User: The target is a phosphoribosyltransferase domain-containing protein from Bacteria candidate phyla.

Target sequence: MPNIKKIKRLMDETEIRETIVKMVDKILTIYSNDLARIVLVGVKTRGVPIAQIVSKIIKEKTDTSVPVVILDIKIYNDDLSFAADGQAITQPPDSSVDISSKILIVCDDVAWTLATNEVVHEILVAYQPAEIKFSVLVDRFEWHSANKEMCAPSFVGLKQSTTSNQIVKVCFKETYDGQTAVWLCEKEESNK

Starting nanobody, numbered sequentially along its chain: QVQLQESGGGLVQAGGSLRLSCAGSGRTFEMDVDAWFRQAPGKEREFVSSIFPDVNLTVYRDSVKGRFTIARDNAANAVYLQMNSLKPEDTAVYYCAALDFGSELDYWGQGTQVTVSS

The predicted pose of the binder on its target:
Amino acid sequence: MPNIKKIKRLMDETEIRETIVKMVDKILTIYSNDLARIVLVGVKTRGVPIAQIVSKIIKEKTDTSVPVVILDIKIYNDDLSFAADGQAITQPPDSSVDISSKILIVCDDVAWTLATNEVVHEILVAYQPAEIKFSVLVDRFEWHSANKEMCAPSFVGLKQSTTSNQIVKVCFKETYDGQTAVWLCEKEESNK
Amino acid sequence: QVQLQESGGGLVQAGGSLRLSCAGSGRTFEMDVDAWFRQAPGKEREFVSSIFPDVNLTVYRDSVKGRFTIARDNAANAVYLQMNSLKPEDTAVYYCAALDFGSELDYWGQGTQVTVSS
């Protein structure tokens, strides 16, 4: 496991919120007439606070409650269940939520090679949504390596250039990552 | 340092089978998913299959479902892709990857060529 050193704070809590407001404005530019069809999908762990903030800002701006579901890959199963804190995200089987024909906006902290977005996309496409779009707080845009048409984020907070030895770490106090902030970090070199 | 190495590629006739292997060193990291991707000449890399080590959940690209099977051998620290009923459109370089959704740690092999002749 590499050691990670924080080298620069890219955003504090206030800047993160302002950035997410701008992301929501872009979402509303496209989808203001379709809010009833939007489902926000928070990818555990750090995508969940982002999805919750997005939903809250949409509610503040439009008085519309857009649902948030949590995608926890580690407890996903074949029965179209998405876990929320150890519970299925969907309603009980006799009143199951159908995400077919919905606009899925997948929220995550960072986009990089897009490999994890491809996995998420293949999971979700099986449920025949109308659209799958990706929304990330930080995009390490130079490192997109595959399937950009389907998996590159449509809604981006910060585009951040990095070297191959740098990563971006998004911290939320709600997920016990320390104080809420976005950090540029460097991986520890071998044989220091 | 995590390193992944694919093996098992080669030339095969349409309708044939191949088994790809991905051996890891340093794969004692707790990675969320092991996956196979492929890239044909002049095309973008595309997802093929994934397995989640903790729950043995598998995901397949629709075009390979029913023909390909992904499996993990925890004792050998290895992931396999059994490819049956191969078609010329399966011709590509196949890459294994170990991915972590929470930390931006992606590890990739160097790739192994699969060529399916008709």
């Amino acid at each position: 496991m590499p050691n990670i050193k924080k080298i620069k704070r890219l955003m504090d809590e206030t800047e993160i919120r302002e950035t997410i407001v701008k992301m929501v404005d872009k979402i509303l530019t496209i989808y203001s007439n379709d809010l009833a069809r939007i489902v926000l999908v928070g990818v555990k762990t750090r995508g969940v606070p982002i999805a919750q903030i997005v939903s809250k800002i949409i509610k503040e701006k439009t008085d519309t409650s857009v649902p948030v579901v949590i995608l926890d890959i580690k407890i996903y199963n074949d029965d179209l269940s998405f876990a929320a804190d150890g519970q299925a995200i969907t309603q009980p089987p006799d009143s199951s939520v159908d995400i077919s024909s919905k606009i899925l906006i997948v929220c995550d902290d960072v986009a990089w090679t897009l490999a994890t977005n491809e996995v998420v996309h293949e999971i979700l496409v099986a449920y025949q949504p109308a659209e799958i779009k990706f929304s990330v707080l930080v995009d390490r845009f130079e490192w997109h390596s595959a399937n950009k048409e389907m998996c590159a984020p449509s809604f981006v907070g910060l585009k951040q250039s990095t070297t191959s030895n740098q990563i971006v770490k998004v911290c939320f106090k709600e997920t016990y990552d320390g104080q809420t902030a976005v950090w540029l970090c460097e991986k520890e070199e071998s044989n220091k | 340092q995590v390193q992944l190495q694919e093996s098992g590629g080669g030339l095969v006739q349409a309708g044939g089978s191949l088994r790809l292997s991905c051996a890891g060193s340093g794969r004692t990291f707790e990675m969320d998913v092991d996956a196979w991707f492929r890239q044909a000449p002049g095309k973008e890399r595309e997802f093929v299959s994934s397995i989640f080590p903790d729950v043995n959940l598998t995901v397949y690209r629709d075009s390979v479902k029913g023909r390909f099977t992904i499996a993990r051998d925890n004792a050998a620290n290895a992931v396999y892709l059994q490819m049956n009923s191969l078609k010329p459109e399966d011709t590509a370089v196949y890459y294994c990857a170990a991915l972590d959704f929470g930390s931006e740690l992606d590890y990739w092999g160097q790739g192994t060529q699969v060529t399916v002749s008709s």

All structures and effects on binding here are computed predictions, not measurements.

In the first trial, how is binding affected by the binder mutations E104->R/Y107->W?

Expert: It is predicted to change little, so the starting design remains the running best. In CDR3, E104 forms a salt bridge with target R140, hydrogen-bonds to the V168 backbone and rests against V110 and W112. R104 pairs with the target's acidic D108 and D109 instead, perhaps an even trade. Binder Y107 only grazes target P2, and W107 finds no lasting partner.

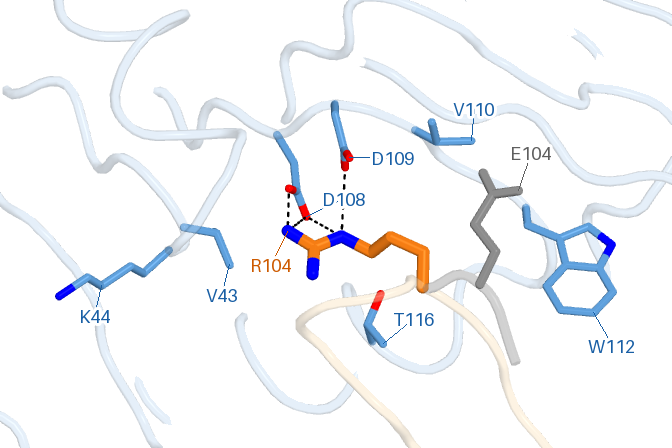
E104->R near target D108, D109, V110 and W112, with the old side chain gray, the new one orange and target residues blue. Dashes in these pictures mark polar contacts in a single prediction; the text counts only contacts that most of the models share.

User: After the L57->F mutation, does binding go down?

Expert: No, predicted binding goes up, and this becomes the running best. In CDR2, L57 brushes target I73 and D78, while F57 brushes N77 and I123. Binder F47 also loses its backbone hydrogen bond to target E118. These contacts do not explain the gain.

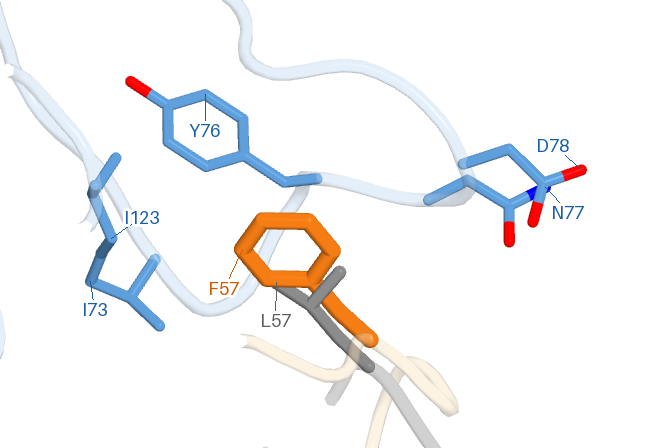
L57->F with target I73, Y76, N77, D78 and I123.

User: Is F52->Y/F101->D a gain, a loss or neutral for binding?

Expert: A large predicted loss. Binder F52 in CDR2 and F101 in CDR3 both lie against target I73 and V119, with F101 also reaching T116 and V120. The variant cannot be placed reliably on the target. Burying a charged aspartate in this hydrophobic patch is probably costly, though the tyrosine's hydroxyl may contribute.

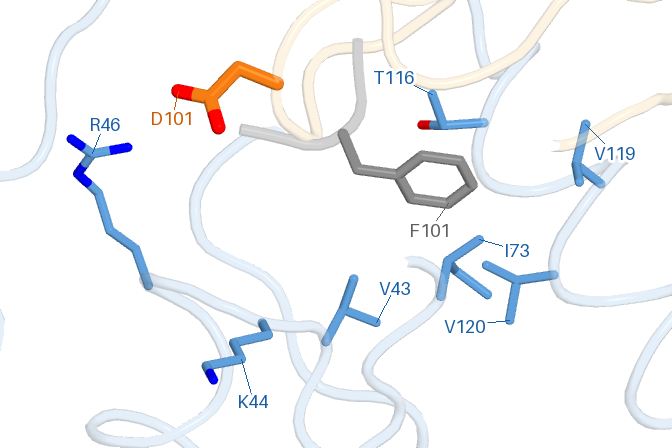
F101->D, overlaid on the earlier design's pose, near target I73, T116, V119 and V120.

User: Describe how L105->Y/D106->V binds compared with the running best.

Expert: It is predicted to bind far more weakly. In CDR3, L105 only skims target M1 and W112, but D106 sits against W112 and hydrogen-bonds to T113. No dependable binding mode emerges for the variant. Valine's side chain cannot make that hydrogen bond, a plausible cause, although the bulkier tyrosine could also matter.

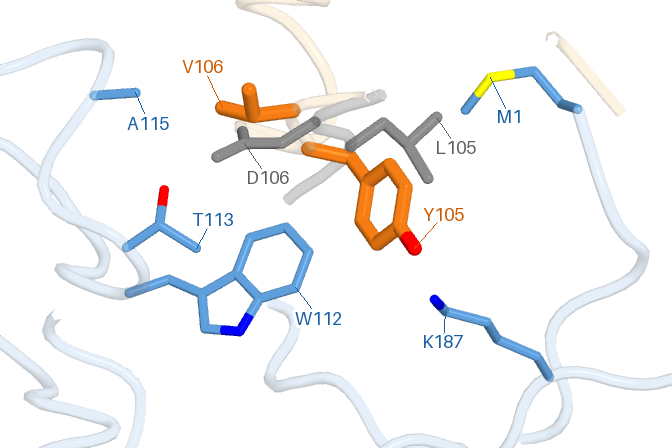
L105->Y/D106->V, overlaid on the earlier design's pose, near target M1, W112 and T113.

User: How is binding affected by D100->E/F101->Y?

Expert: Very negatively, according to the prediction. Binder D100 has only a faint contact with target T116, while F101 occupies the hydrophobic patch around I73 and V119. The variant's placement is too uncertain to assign new contacts. The patch may not tolerate even an added hydroxyl, but the longer acid at 100 could equally be responsible.

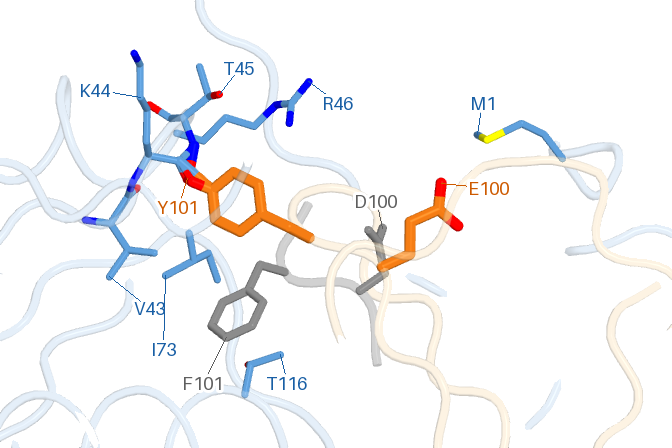
D100->E/F101->Y with target M1, R46, I73 and T116.

User: With L99->F/D100->E, does binding drop?

Expert: Yes, predicted binding drops sharply. L99 in CDR3 nestles against target A115, and with both mutations the nanobody has no convincing position on the target. A phenyl ring may be too large there. However, D100->E is shared with the previous trial, so the blame remains open.

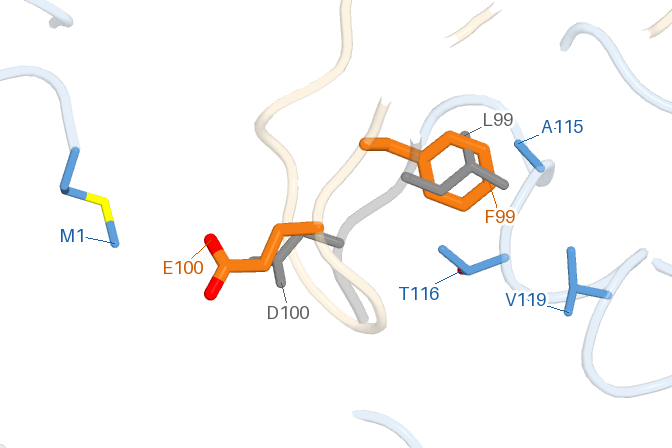
L99->F/D100->E with target M1, A115, T116 and V119.

User: Label S103->I/E104->H as a gain, a loss or neutral.

Expert: A predicted gain, and both mutations join F57 in the running best. In CDR3, S103 hardly reaches target M1, whereas I103 packs against M1, I4 and I167. H104 gives up the glutamate's bonds to target R140 and V168, stays against V110 and hydrogen-bonds to D109. Binder E30 and D100 also gain contacts with target M1. Extra hydrophobic burial and a ring able to donate a hydrogen bond to an acid could both help.

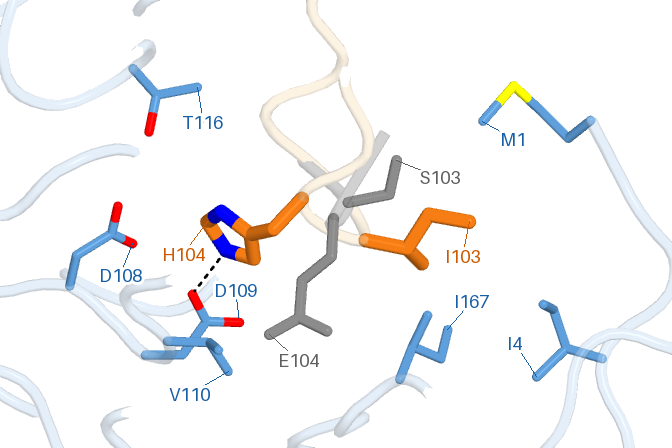
S103->I/E104->H with target M1, I4, D109, V110 and I167.

User: How does L99->F alone compare with the running best?

Expert: It is expected to bind much more weakly. Binder L99 still rests on target A115, and replacing it is enough to leave no trustworthy pose. This suggests that the space suits a leucine but not a larger, rigid ring.

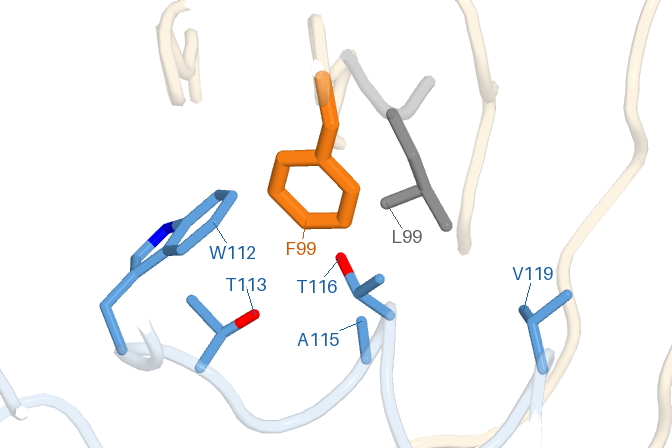
L99->F with target T113, A115, T116 and V119.

User: What does L105->Q do to binding?

Expert: Very little in the prediction, so the running best keeps L105. The leucine contacts target P2, while the glutamine lies against W112 and hydrogen-bonds to K187. Meanwhile, binder E30 and D100 lose their contacts with target M1, and binder R45 loses a backbone hydrogen bond to target N147. The gains and losses may cancel.

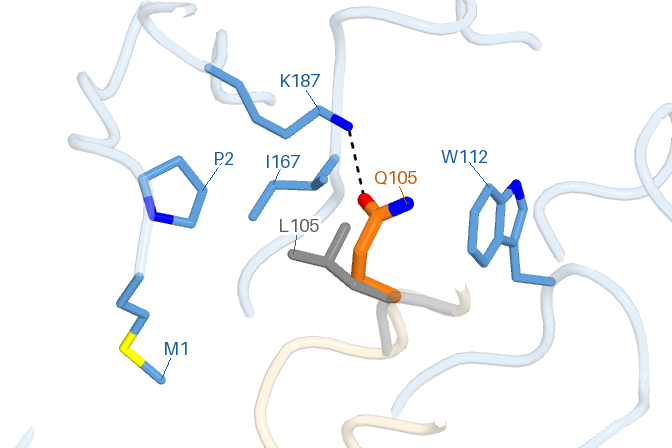
L105->Q with target P2, W112 and K187.

User: Does binding go down after D106->A?

Expert: Yes, computed binding falls steeply. Binder D106 fits against target W112 and T113 and hydrogen-bonds to T113. Alanine removes the carboxylate, and the complex no longer has a well-defined arrangement. As this is the only mutation, the aspartate appears to be an important polar anchor.

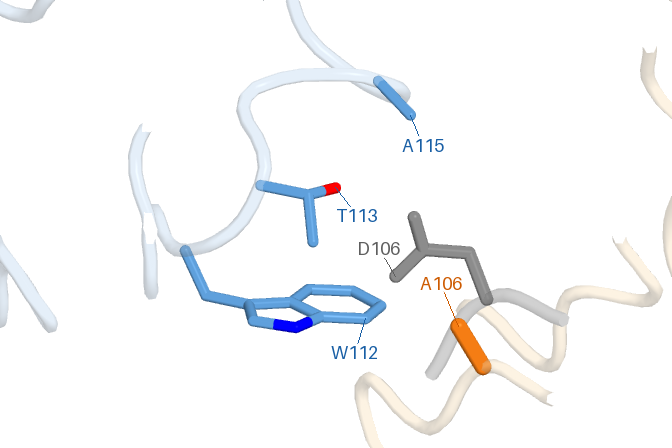
D106->A with target W112, T113 and A115.

User: Is N56->D/L99->V a gain, a loss or neutral?

Expert: A predicted loss. N56 in CDR2 lightly touches target N77, and D56 has no stable contact. The nanobody adopts a different pose, with V99 grazing target K173 and E174 rather than sitting on A115. Valine may be too short to hold the original site, although the new charge at 56 cannot be ruled out.

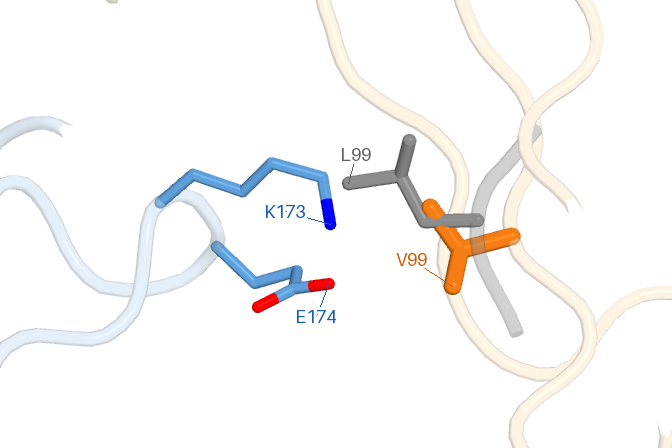
L99->V near target K173 and E174, with the old binder superimposed on the new pose.

User: Describe how V59->R/H104->L binds relative to the running best.

Expert: Its modelled binding is far weaker. V59 in CDR2 lies against E122 and I123 on a target helix, and binder H104 engages target D109 and V110. The variant has no reliable placement, so nothing supports a salt bridge from the arginine to E122. Arginine may crowd the helix, and leucine cannot replace the histidine's hydrogen bond. Either could explain the result.

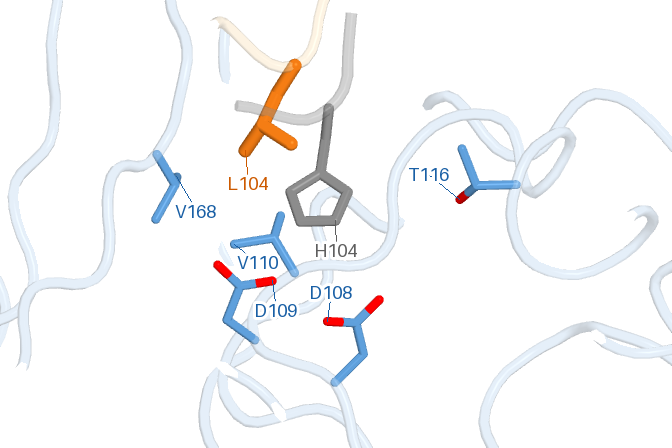
H104->L, overlaid on the earlier design's pose, near target D108, D109 and V110.

User: How is binding affected by R27->H/D106->Y?

Expert: Negatively, in the prediction. R27 in CDR1 just reaches target M1, and H27 makes no persistent contact. The pose changes, with binder Y106 lying against target K173 and hydrogen-bonding to E174. Losing the anchor at W112 and T113 is the likelier cause, as it would agree with the alanine and valine variants at 106.

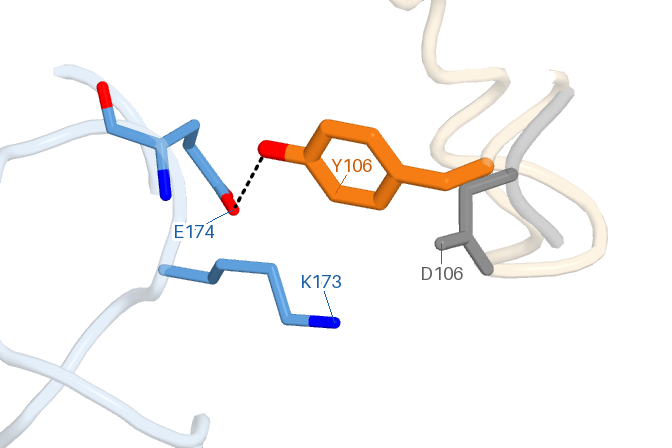
D106->Y near target K173 and E174, with the old binder superimposed on the new pose.

User: After N56->G/G102->E, does binding fall?

Expert: No, it is predicted to rise, and both mutations enter the running best. In CDR3, G102 offers only a backbone hydrogen bond to target R46. E102 keeps it and adds a salt bridge to R46 and a hydrogen bond to T45. G56 has no regular target contact, but neighboring F57 now packs against target D78. Matching an acid to a basic site plausibly drives the gain, though added flexibility in CDR2 may share the credit.

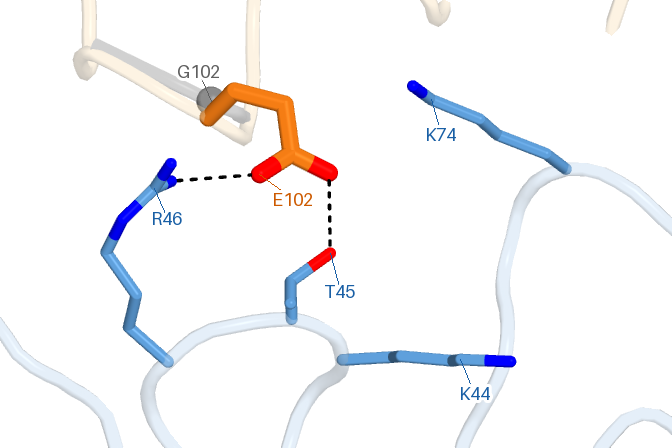
G102->E with target K44, T45, R46 and K74.

User: Label E30->D/V33->F as a gain, a loss or neutral.

Expert: A predicted loss. In CDR1, either acid at 30 only skims target M1. V33 brushes target I73, whereas F33 presses against A115. Binder F57 gains contact with target I123, but binder L99 and F101 lose their packing against target T116 and V119, respectively. The new ring may disturb more valuable CDR3 contacts.

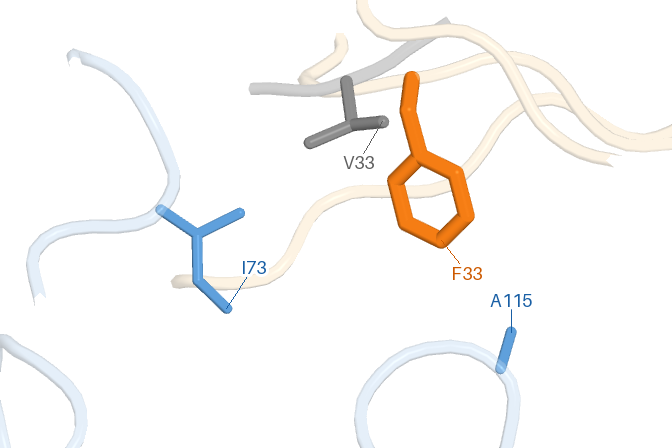
V33->F with target I73 and A115.

User: How does L99->F/F101->L bind compared with the running best?

Expert: Far more weakly, the prediction says. The pose shifts, and binder F99 meets target T113 and A115 instead of A115 and T116. L101 keeps target I73 but lacks the phenylalanine's contacts with T116 and V119. Binder F47, F57 and V59 gain packing, while framework F37 and R45 lose contacts with target E118, and E44 loses its bond to target N147. L99->F is already damaging alone, so the cost of L101 is unclear.

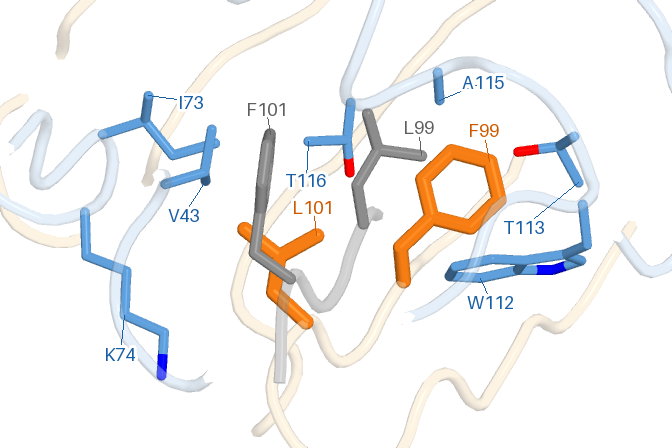
L99->F/F101->L with target I73, T113, A115 and T116.

User: What effect does H104->Y/L105->F have on binding?

Expert: A strongly negative one is predicted, so the running best stands. Binder Y104 retains the contacts with target D109 and V110 and adds a hydrogen bond to R46. F105 extends beyond target P2 to I4, I167 and K187. Binder E102 gains a bond to the target's T45 backbone, while D106 loses its packing against target T113. The contacts do not readily explain so large a loss.

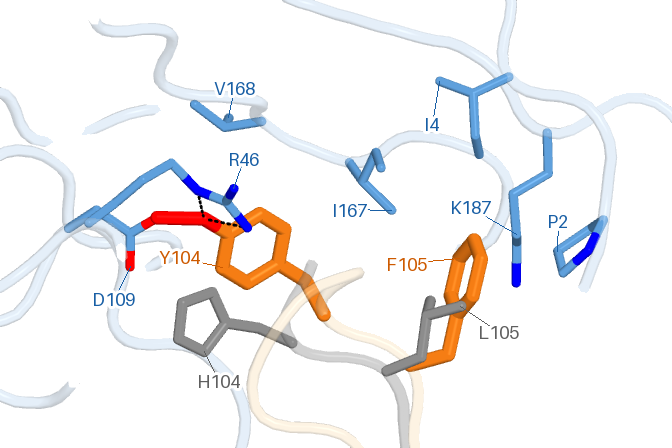
H104->Y/L105->F with target P2, I4, R46, D109, I167 and K187.

User: Which design is best overall?

Expert: The one carrying N56->G/L57->F/G102->E/S103->I/E104->H. It is predicted to bind far better than the starting nanobody, with moderate confidence in the modelled interface.

Final sequence: QVQLQESGGGLVQAGGSLRLSCAGSGRTFEMDVDAWFRQAPGKEREFVSSIFPDVGFTVYRDSVKGRFTIARDNAANAVYLQMNSLKPEDTAVYYCAALDFEIHLDYWGQGTQVTVSS

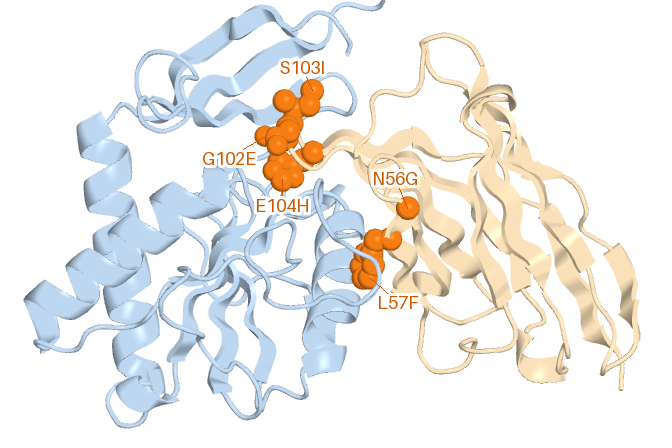
The final complex, with the target pale blue, the binder pale orange and side chains that differ from the start as orange spheres.

User: What does this target want from a binder?

Expert: The predictions favor a CDR3 that combines closely fitted hydrophobic side chains with specific polar partners. Binder L99 and F101, helped by F52, cover target I73 and the helix bearing A115, T116, V119 and I123. Around them, the favored residues are an aspartate at 106 for target W112 and T113, a glutamate at 102 for T45 and R46, an isoleucine at 103 for M1 and a histidine at 104 for D109. Single mutations support L99 and D106, while the evidence for the others comes from pairs.

In CDR2, phenylalanine is favored over leucine at 57, beside target Y76, N77 and D78. Binder D32 pairs with target K74, and framework F37, R45, F47 and W108 line the same target helix, though no trial tests these residues.

The predictions argue against an aromatic ring at 99 or losing the aspartate at 106. Less certainly, they disfavor shortening 99, adding polarity at 101 and adding bulk at 33 or 59. Position 105 tolerates glutamine, but the variants with a ring there fare badly. Extra contacts alone do not ensure better predicted binding, especially when existing anchors loosen.